Side-chain changes in a minibinder against a Methanomassiliicoccales carbonic anhydrase

A phenylalanine on a helix of the target, a carbonic anhydrase from Methanomassiliicoccales, lay between the two helices of a 63-residue minibinder. All structures and statements about binding here came from computation, and none was checked by experiment.

Target sequence: MLVLKEPKIGNGTYVDPSSSILGDVTIGSGVYVAPNASIRADEPGSKIVIEDECNIQDNVIIHALSGSTVRVGVGSTLAHGCIVHGPCTIGKGCFIGFGSILFDCTLMDGCVVLHRALLTNSHISSSRLISNGAIIDGDLNGDGLPEVPEHHRRFADSVREMNVELASMYGRSRQDDMNRIIGGKQQIY

Starting binder: MIDARNLSREEKREFALERVEKFLKDLAEARAASADDDSEDSRSFYAAMYISFMSQRSPFIQQ

Predicted complex (target, then binder):
Amino acid sequence: MLVLKEPKIGNGTYVDPSSSILGDVTIGSGVYVAPNASIRADEPGSKIVIEDECNIQDNVIIHALSGSTVRVGVGSTLAHGCIVHGPCTIGKGCFIGFGSILFDCTLMDGCVVLHRALLTNSHISSSRLISNGAIIDGDLNGDGLPEVPEHHRRFADSVREMNVELASMYGRSRQDDMNRIIGGKQQIY
Amino acid sequence: MIDARNLSREEKREFALERVEKFLKDLAEARAASADDDSEDSRSFYAAMYISFMSQRSPFIQQ
């Protein structure tokens, strides 16, 4: 019988009430968890660590196999509808694009995975760009993928800072605002 | 030091609107800096950033 540990969630983090967080999950500070995310360490010995300043968007699924870990490094973005299935390690400042699927992967710092990519059994070097629809099965060295352009990285850093500020704002006053909206019978999602 | 946790509802709305304005300005500057890059990957990157950011809007912007 699985006995689920309680998640630990850092200060200044916002978790939308529609999102499900179960088991041995640690979420750092300044994280924004959008609606309908599913973050589940609900198998024996599984663990999920989402480090500070991450942005976890709508309908993201993070799940770890028994005995495995998913780690998402500081300031990384898991964009709409992506799936990160452990064992996985995602480095600092990475961007995982819409609907992309990562399983049994290690991405070093600063990687950008664009939309609808499928990565399995892969180790990706720092600051690499993975194009829309890429299918990668196996390790790649840094020479096989283009580097992320500097201006993309600088822009992504600016956006990360903006998202941290947003998370801080919502994390303290969200319940008050939601109660007024729901209490006024507004049902627009 | 300004603590966003102490802002009124109206101040939070103003902050959210200013945040969108800053994002759009920074996006325009980044696209100008990459104007010679007309690749599908570049277009997809900026589109993803735009959609990702705009979907985290404050309820006050969504009216």

That residue, target F155, touched binder F23, D26, L27 and A30 on helix 1, and Y46 and M49 on helix 2. Each round altered the parent sequence, meaning the best design up to that point.

Round 1 combined D41T and Y46R in helix 2. Binder D41 had rested against target L114 and L129 and hydrogen bonded to S131, while Y46 lay on H152 and F155. The result was a predicted loss, with no reliable bound structure. Arginine may have been a poor substitute for a ring among aromatic neighbors, or threonine may have missed the hydrogen bond.

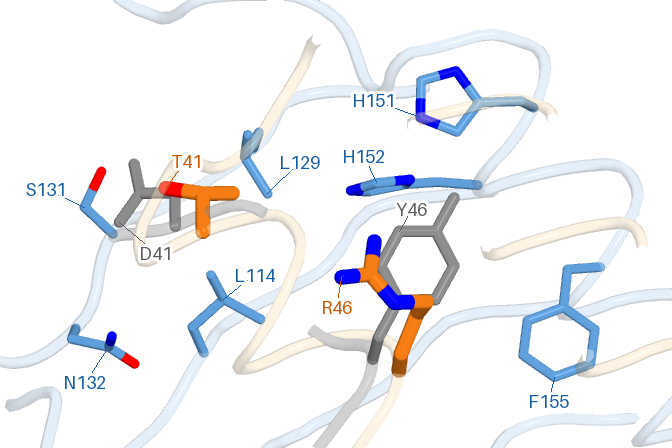
D41T and Y46R near target L114, S131, H152 and F155, with old side chains in gray, new ones in orange and target residues in blue. Each close-up shows one of several predicted models, with close polar atoms joined by dashes; the text follows the consensus of the predictions, so the two can differ.

Round 2 made A30G and A48L, at alanines touching target F155 and the F95/F98 pair, respectively. Predicted affinity fell, and the binder could not be placed with confidence. Glycine tends to destabilize helices and leucine may have crowded the phenylalanines, so either could have been responsible.

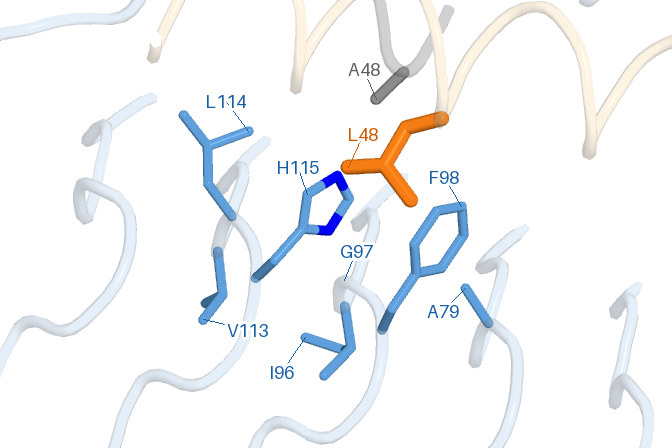
A48L with target F98, L114 and H115.

Round 3 paired A33L, at a helix 1 position without stable target contact, with F45H, whose original ring sat against target L114 and H152. The variant scored below the parent sequence and gave no dependable binding mode. The more polar histidine may have suited this patch poorly, although A33L was not tested separately.

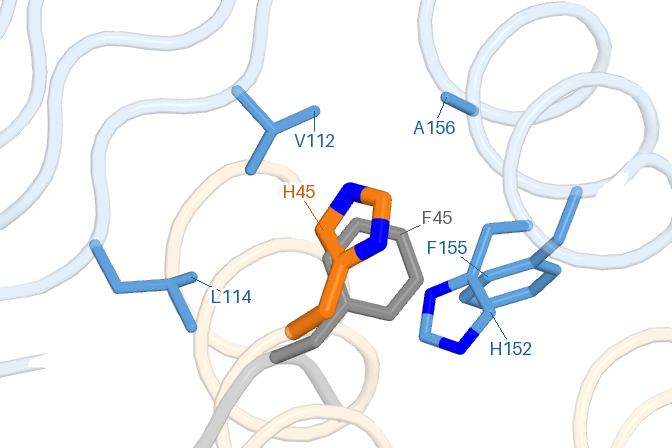
F45H among target V112, L114, H152 and F155.

Round 4 tested S34A alone, where the helix 1 serine touched target H151. It produced a large predicted gain and became the parent sequence. Alanine kept the H151 contact, while at the binder's N-terminal end A4 and R5 met target S168, and K12 hydrogen bonded to the M169 backbone. A few other contacts lapsed. Local contacts did not explain the size of the gain, but alanine's preference for helices may have steadied the binder.

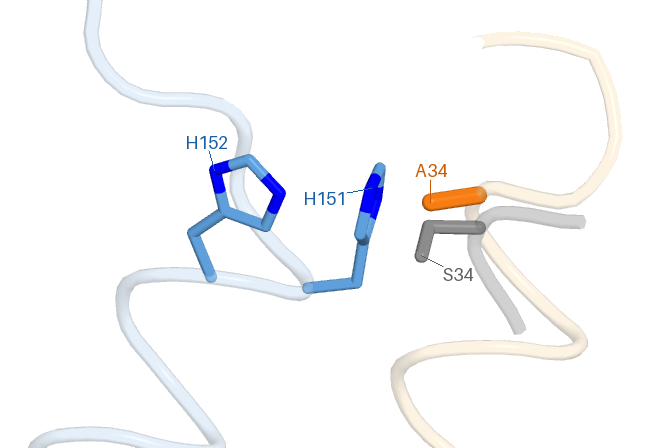
S34A beside target H151 and H152.

Round 5 introduced A4S and F45A. Binder A4, in the N-terminal loop, had touched target S168 and M169, and F45 had covered V112, L114 and H152. Predicted affinity fell sharply, and no credible complex emerged. Removing the ring probably left a hydrophobic patch unfilled, consistent with round 3, though the serine may have contributed.

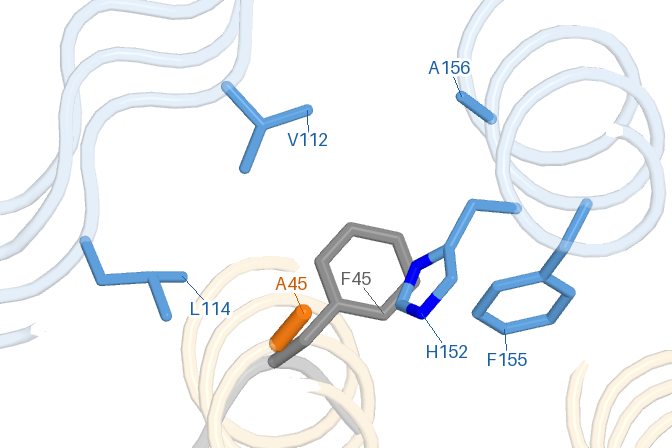
F45A with target V112, L114 and H152.

Round 6 made A16R and A34L in helix 1, where the alanines grazed target M169 and touched H151, respectively. This variant was predicted to bind far more weakly, and its placement was uncertain. One or both positions may have lacked room for a long side chain.

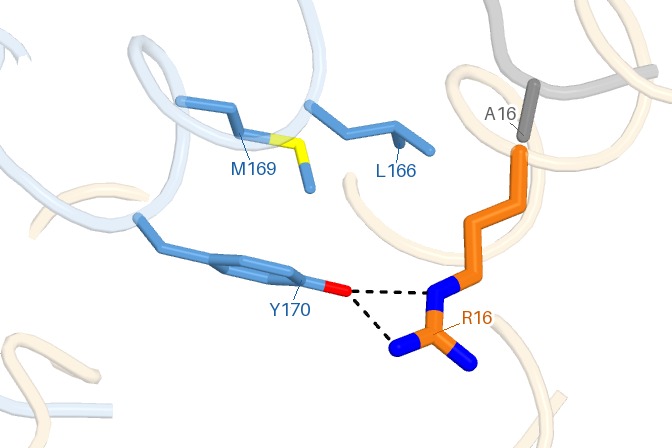
A16R near target L166, M169 and Y170.

Round 7 combined I2V and R57W. Binder I2 had only brushed target E165, whereas R57 lay on L166 and hydrogen bonded to N163 and the M162 backbone. The pair scored above the parent sequence and was carried forward. W57 retained a hydrogen bond to N163 and covered both L166 and M169, while V2 touched E165 and made backbone hydrogen bonds to E165 and S168. An indole offers a broad nonpolar face along with a hydrogen bond donor, which plausibly suited this patch, but the credit could not be divided.

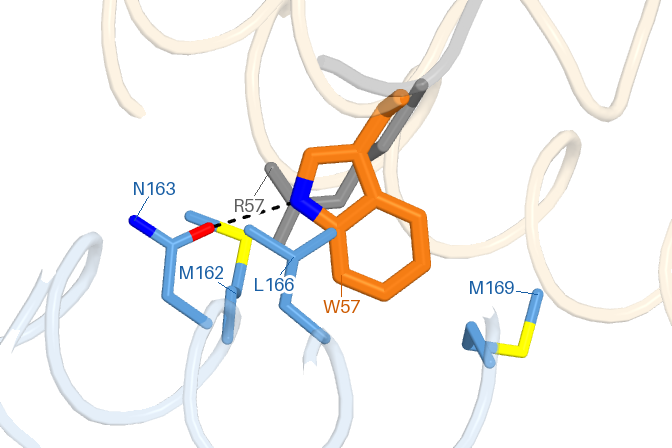
R57W with target M162, N163, L166 and M169.

Round 8 tested N6T at a loop residue in marginal contact with target S173. Predicted affinity was essentially unchanged, and the parent sequence was kept. T6 made no persistent contact, suggesting that this position contributed little.

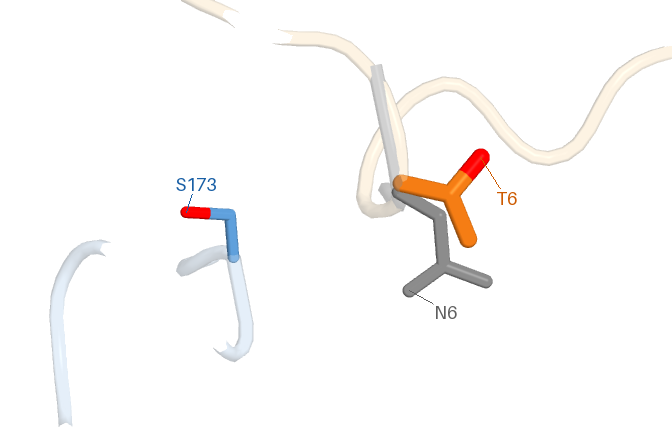
N6T near target S173.

In round 9, M1V replaced a methionine resting on target V164. The variant scored level with the parent sequence and was not adopted. Valine made the same contact, so a shorter nonpolar group apparently sufficed.

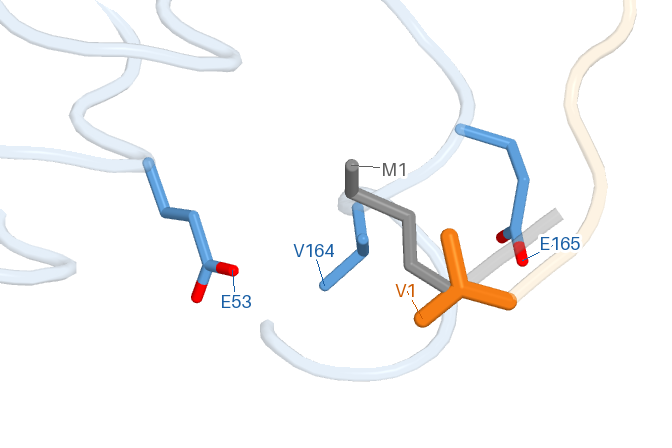
M1V with target E53, V164 and E165.

Round 10 brought A4V and S42I. Binder A4 had touched target S168 and M169, with a backbone hydrogen bond to S168, and S42 had skimmed H152. Together the changes were expected to reduce affinity. I42 settled against H152 and V4 kept both neighbors, but the hydrogen bond disappeared, as did contacts from binder M1 and V2 to target V164 and E165. The branched valine may have displaced the N-terminal loop.

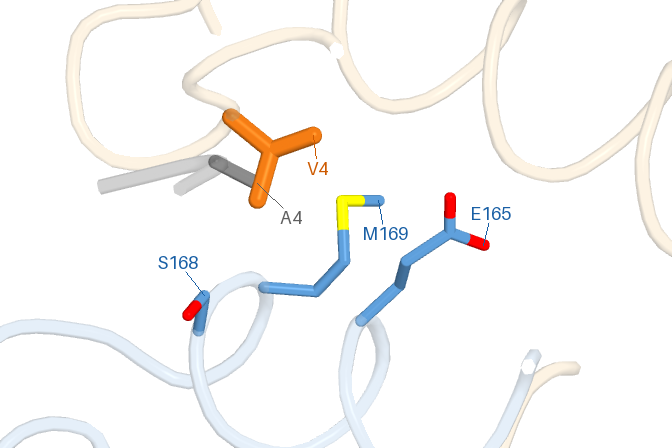
A4V beside target E165, S168 and M169.

Round 11 made S55K, at a helix 2 serine loosely adjoining target H80 and Y170. There was no clear predicted gain or loss, and the serine stayed. K55 formed a salt bridge with target D58, whose benefit may have been offset by the cost of desolvating the charges and ordering a flexible side chain.

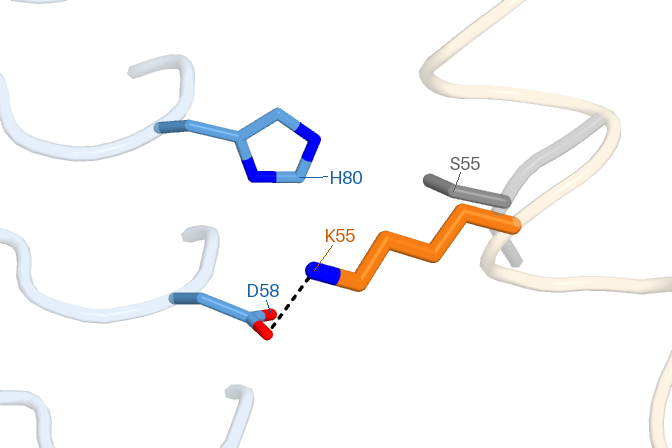
S55K with target D58 and H80.

Round 12 combined R5E and E40H. Binder R5 had lain along target S168, G171 and R172, and E40 had just reached N132. Predicted affinity held steady, so neither change was retained. E5 touched R172 without a salt bridge, and H40 and D41 hydrogen bonded to N132. These additions may have been balanced by the loss of backbone hydrogen bonds from binder V2 and A4 to target S168.

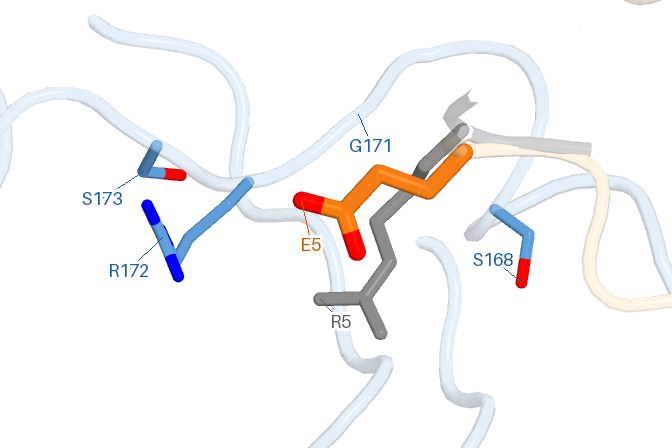
R5E near target S168, G171 and R172.

Round 13 introduced S42Y and S44F in helix 2, where S42 had slight contact with target H152 and S44 hydrogen bonded to N132. The design was predicted to bind more weakly. Y42 reached L129, P149, H152 and the E147 backbone, but F44 could only rest against N132, and the N-terminal loop lost contacts with E165 and S168. The added surface apparently did not repay those losses. As in round 10, enlarging position 42 accompanied a predicted loss without being isolated as its cause.

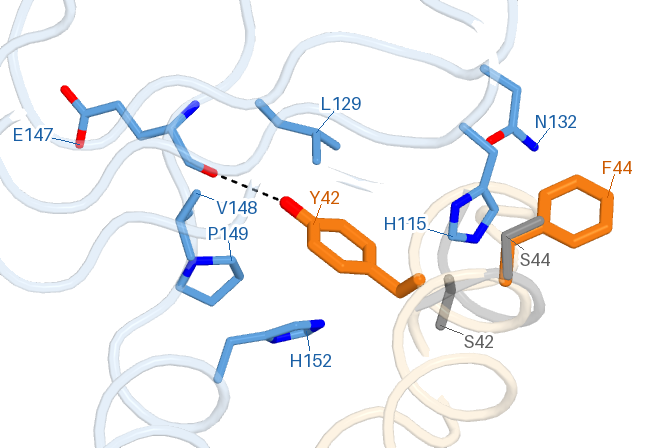
S42Y and S44F with target L129, N132, E147, P149 and H152.

Round 14 paired M1R with F15L. Binder M1 had touched target V164, and F15 in helix 1 had spanned E165 and M169. Predicted affinity rose, making this the new parent sequence. R1 kept the V164 contact and added salt bridges to E53 and E161, while L15 stayed on M169 and binder W57 gained contact with E165. Since valine at position 1 had made no difference, charge pairing was a plausible source of the gain, although F15L may have shared in it.

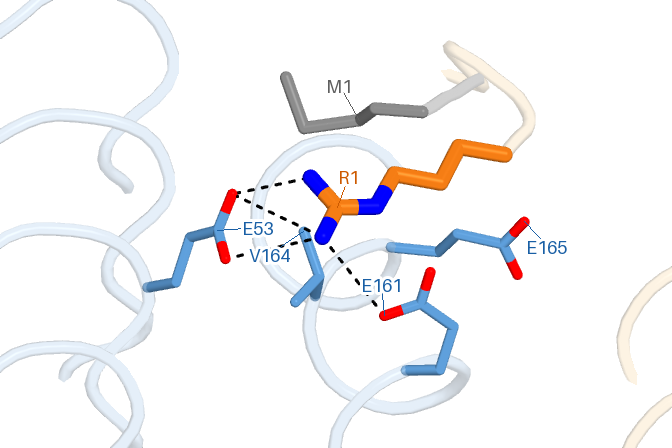
M1R with target E53, E161 and V164.

Round 15 made K12V and R19V in helix 1. Binder K12 had lain on target M169 and hydrogen bonded to its backbone, while R19 touched M162 and formed a salt bridge with E165. A predicted loss followed. The valines kept nonpolar contact with the methionines, but both polar interactions vanished, and binder R1 lost its hold on E53, E161 and V164. New backbone hydrogen bonds from binder L7 to target R172 and R174 suggested that the loop had shifted, apparently without compensating.

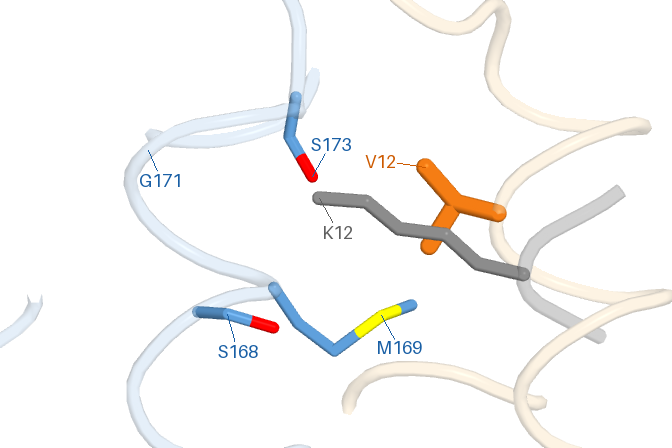
K12V near target S168, M169 and S173.

The best design overall was that of round 14, carrying M1R, I2V, F15L, S34A and R57W. Its modelled interface was confident, and it was predicted to bind far more tightly than the starting binder.

Final binder: RVDARNLSREEKRELALERVEKFLKDLAEARAAAADDDSEDSRSFYAAMYISFMSQWSPFIQQ

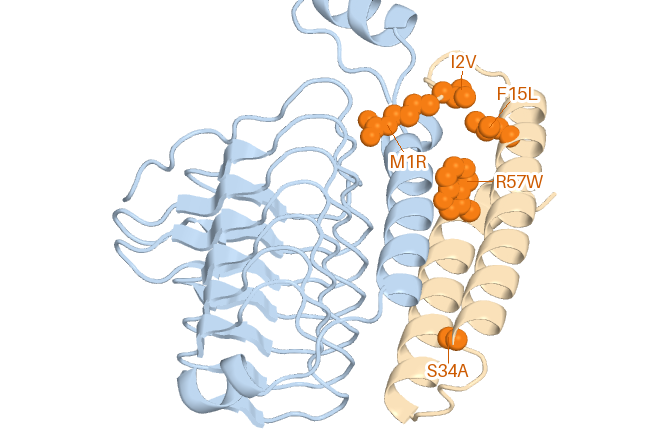
The final complex, with the target in pale blue, the binder in pale orange and side chains that differ from the start as orange spheres.

The predictions favored a hydrophobic core, with binder F45 on target V112, L114 and H152, Y46 on H152 and F155, and W57 on L166 and M169. Binder F23 and M49 also covered target F155 and V159, though neither was varied. Around this core, the preferred designs had basic residues at binder positions 1 and 19 facing target E53, E161 and E165, and hydrogen bonding side chains at 12, 41 and 44 for the M169 backbone, S131 and N132. Alanine at binder position 34 had the clearest support, because it was tested alone.

The predictions argued against removing the aromatic rings at binder positions 45 and 46, replacing the alanines at 4, 16, 30, 34 and 48, enlarging S42, or trading polar anchors for nonpolar bulk, although all of this evidence came from paired changes. Extra contacts at the edge brought no predicted benefit when the N-terminal loop lost part of its grip on the target helix.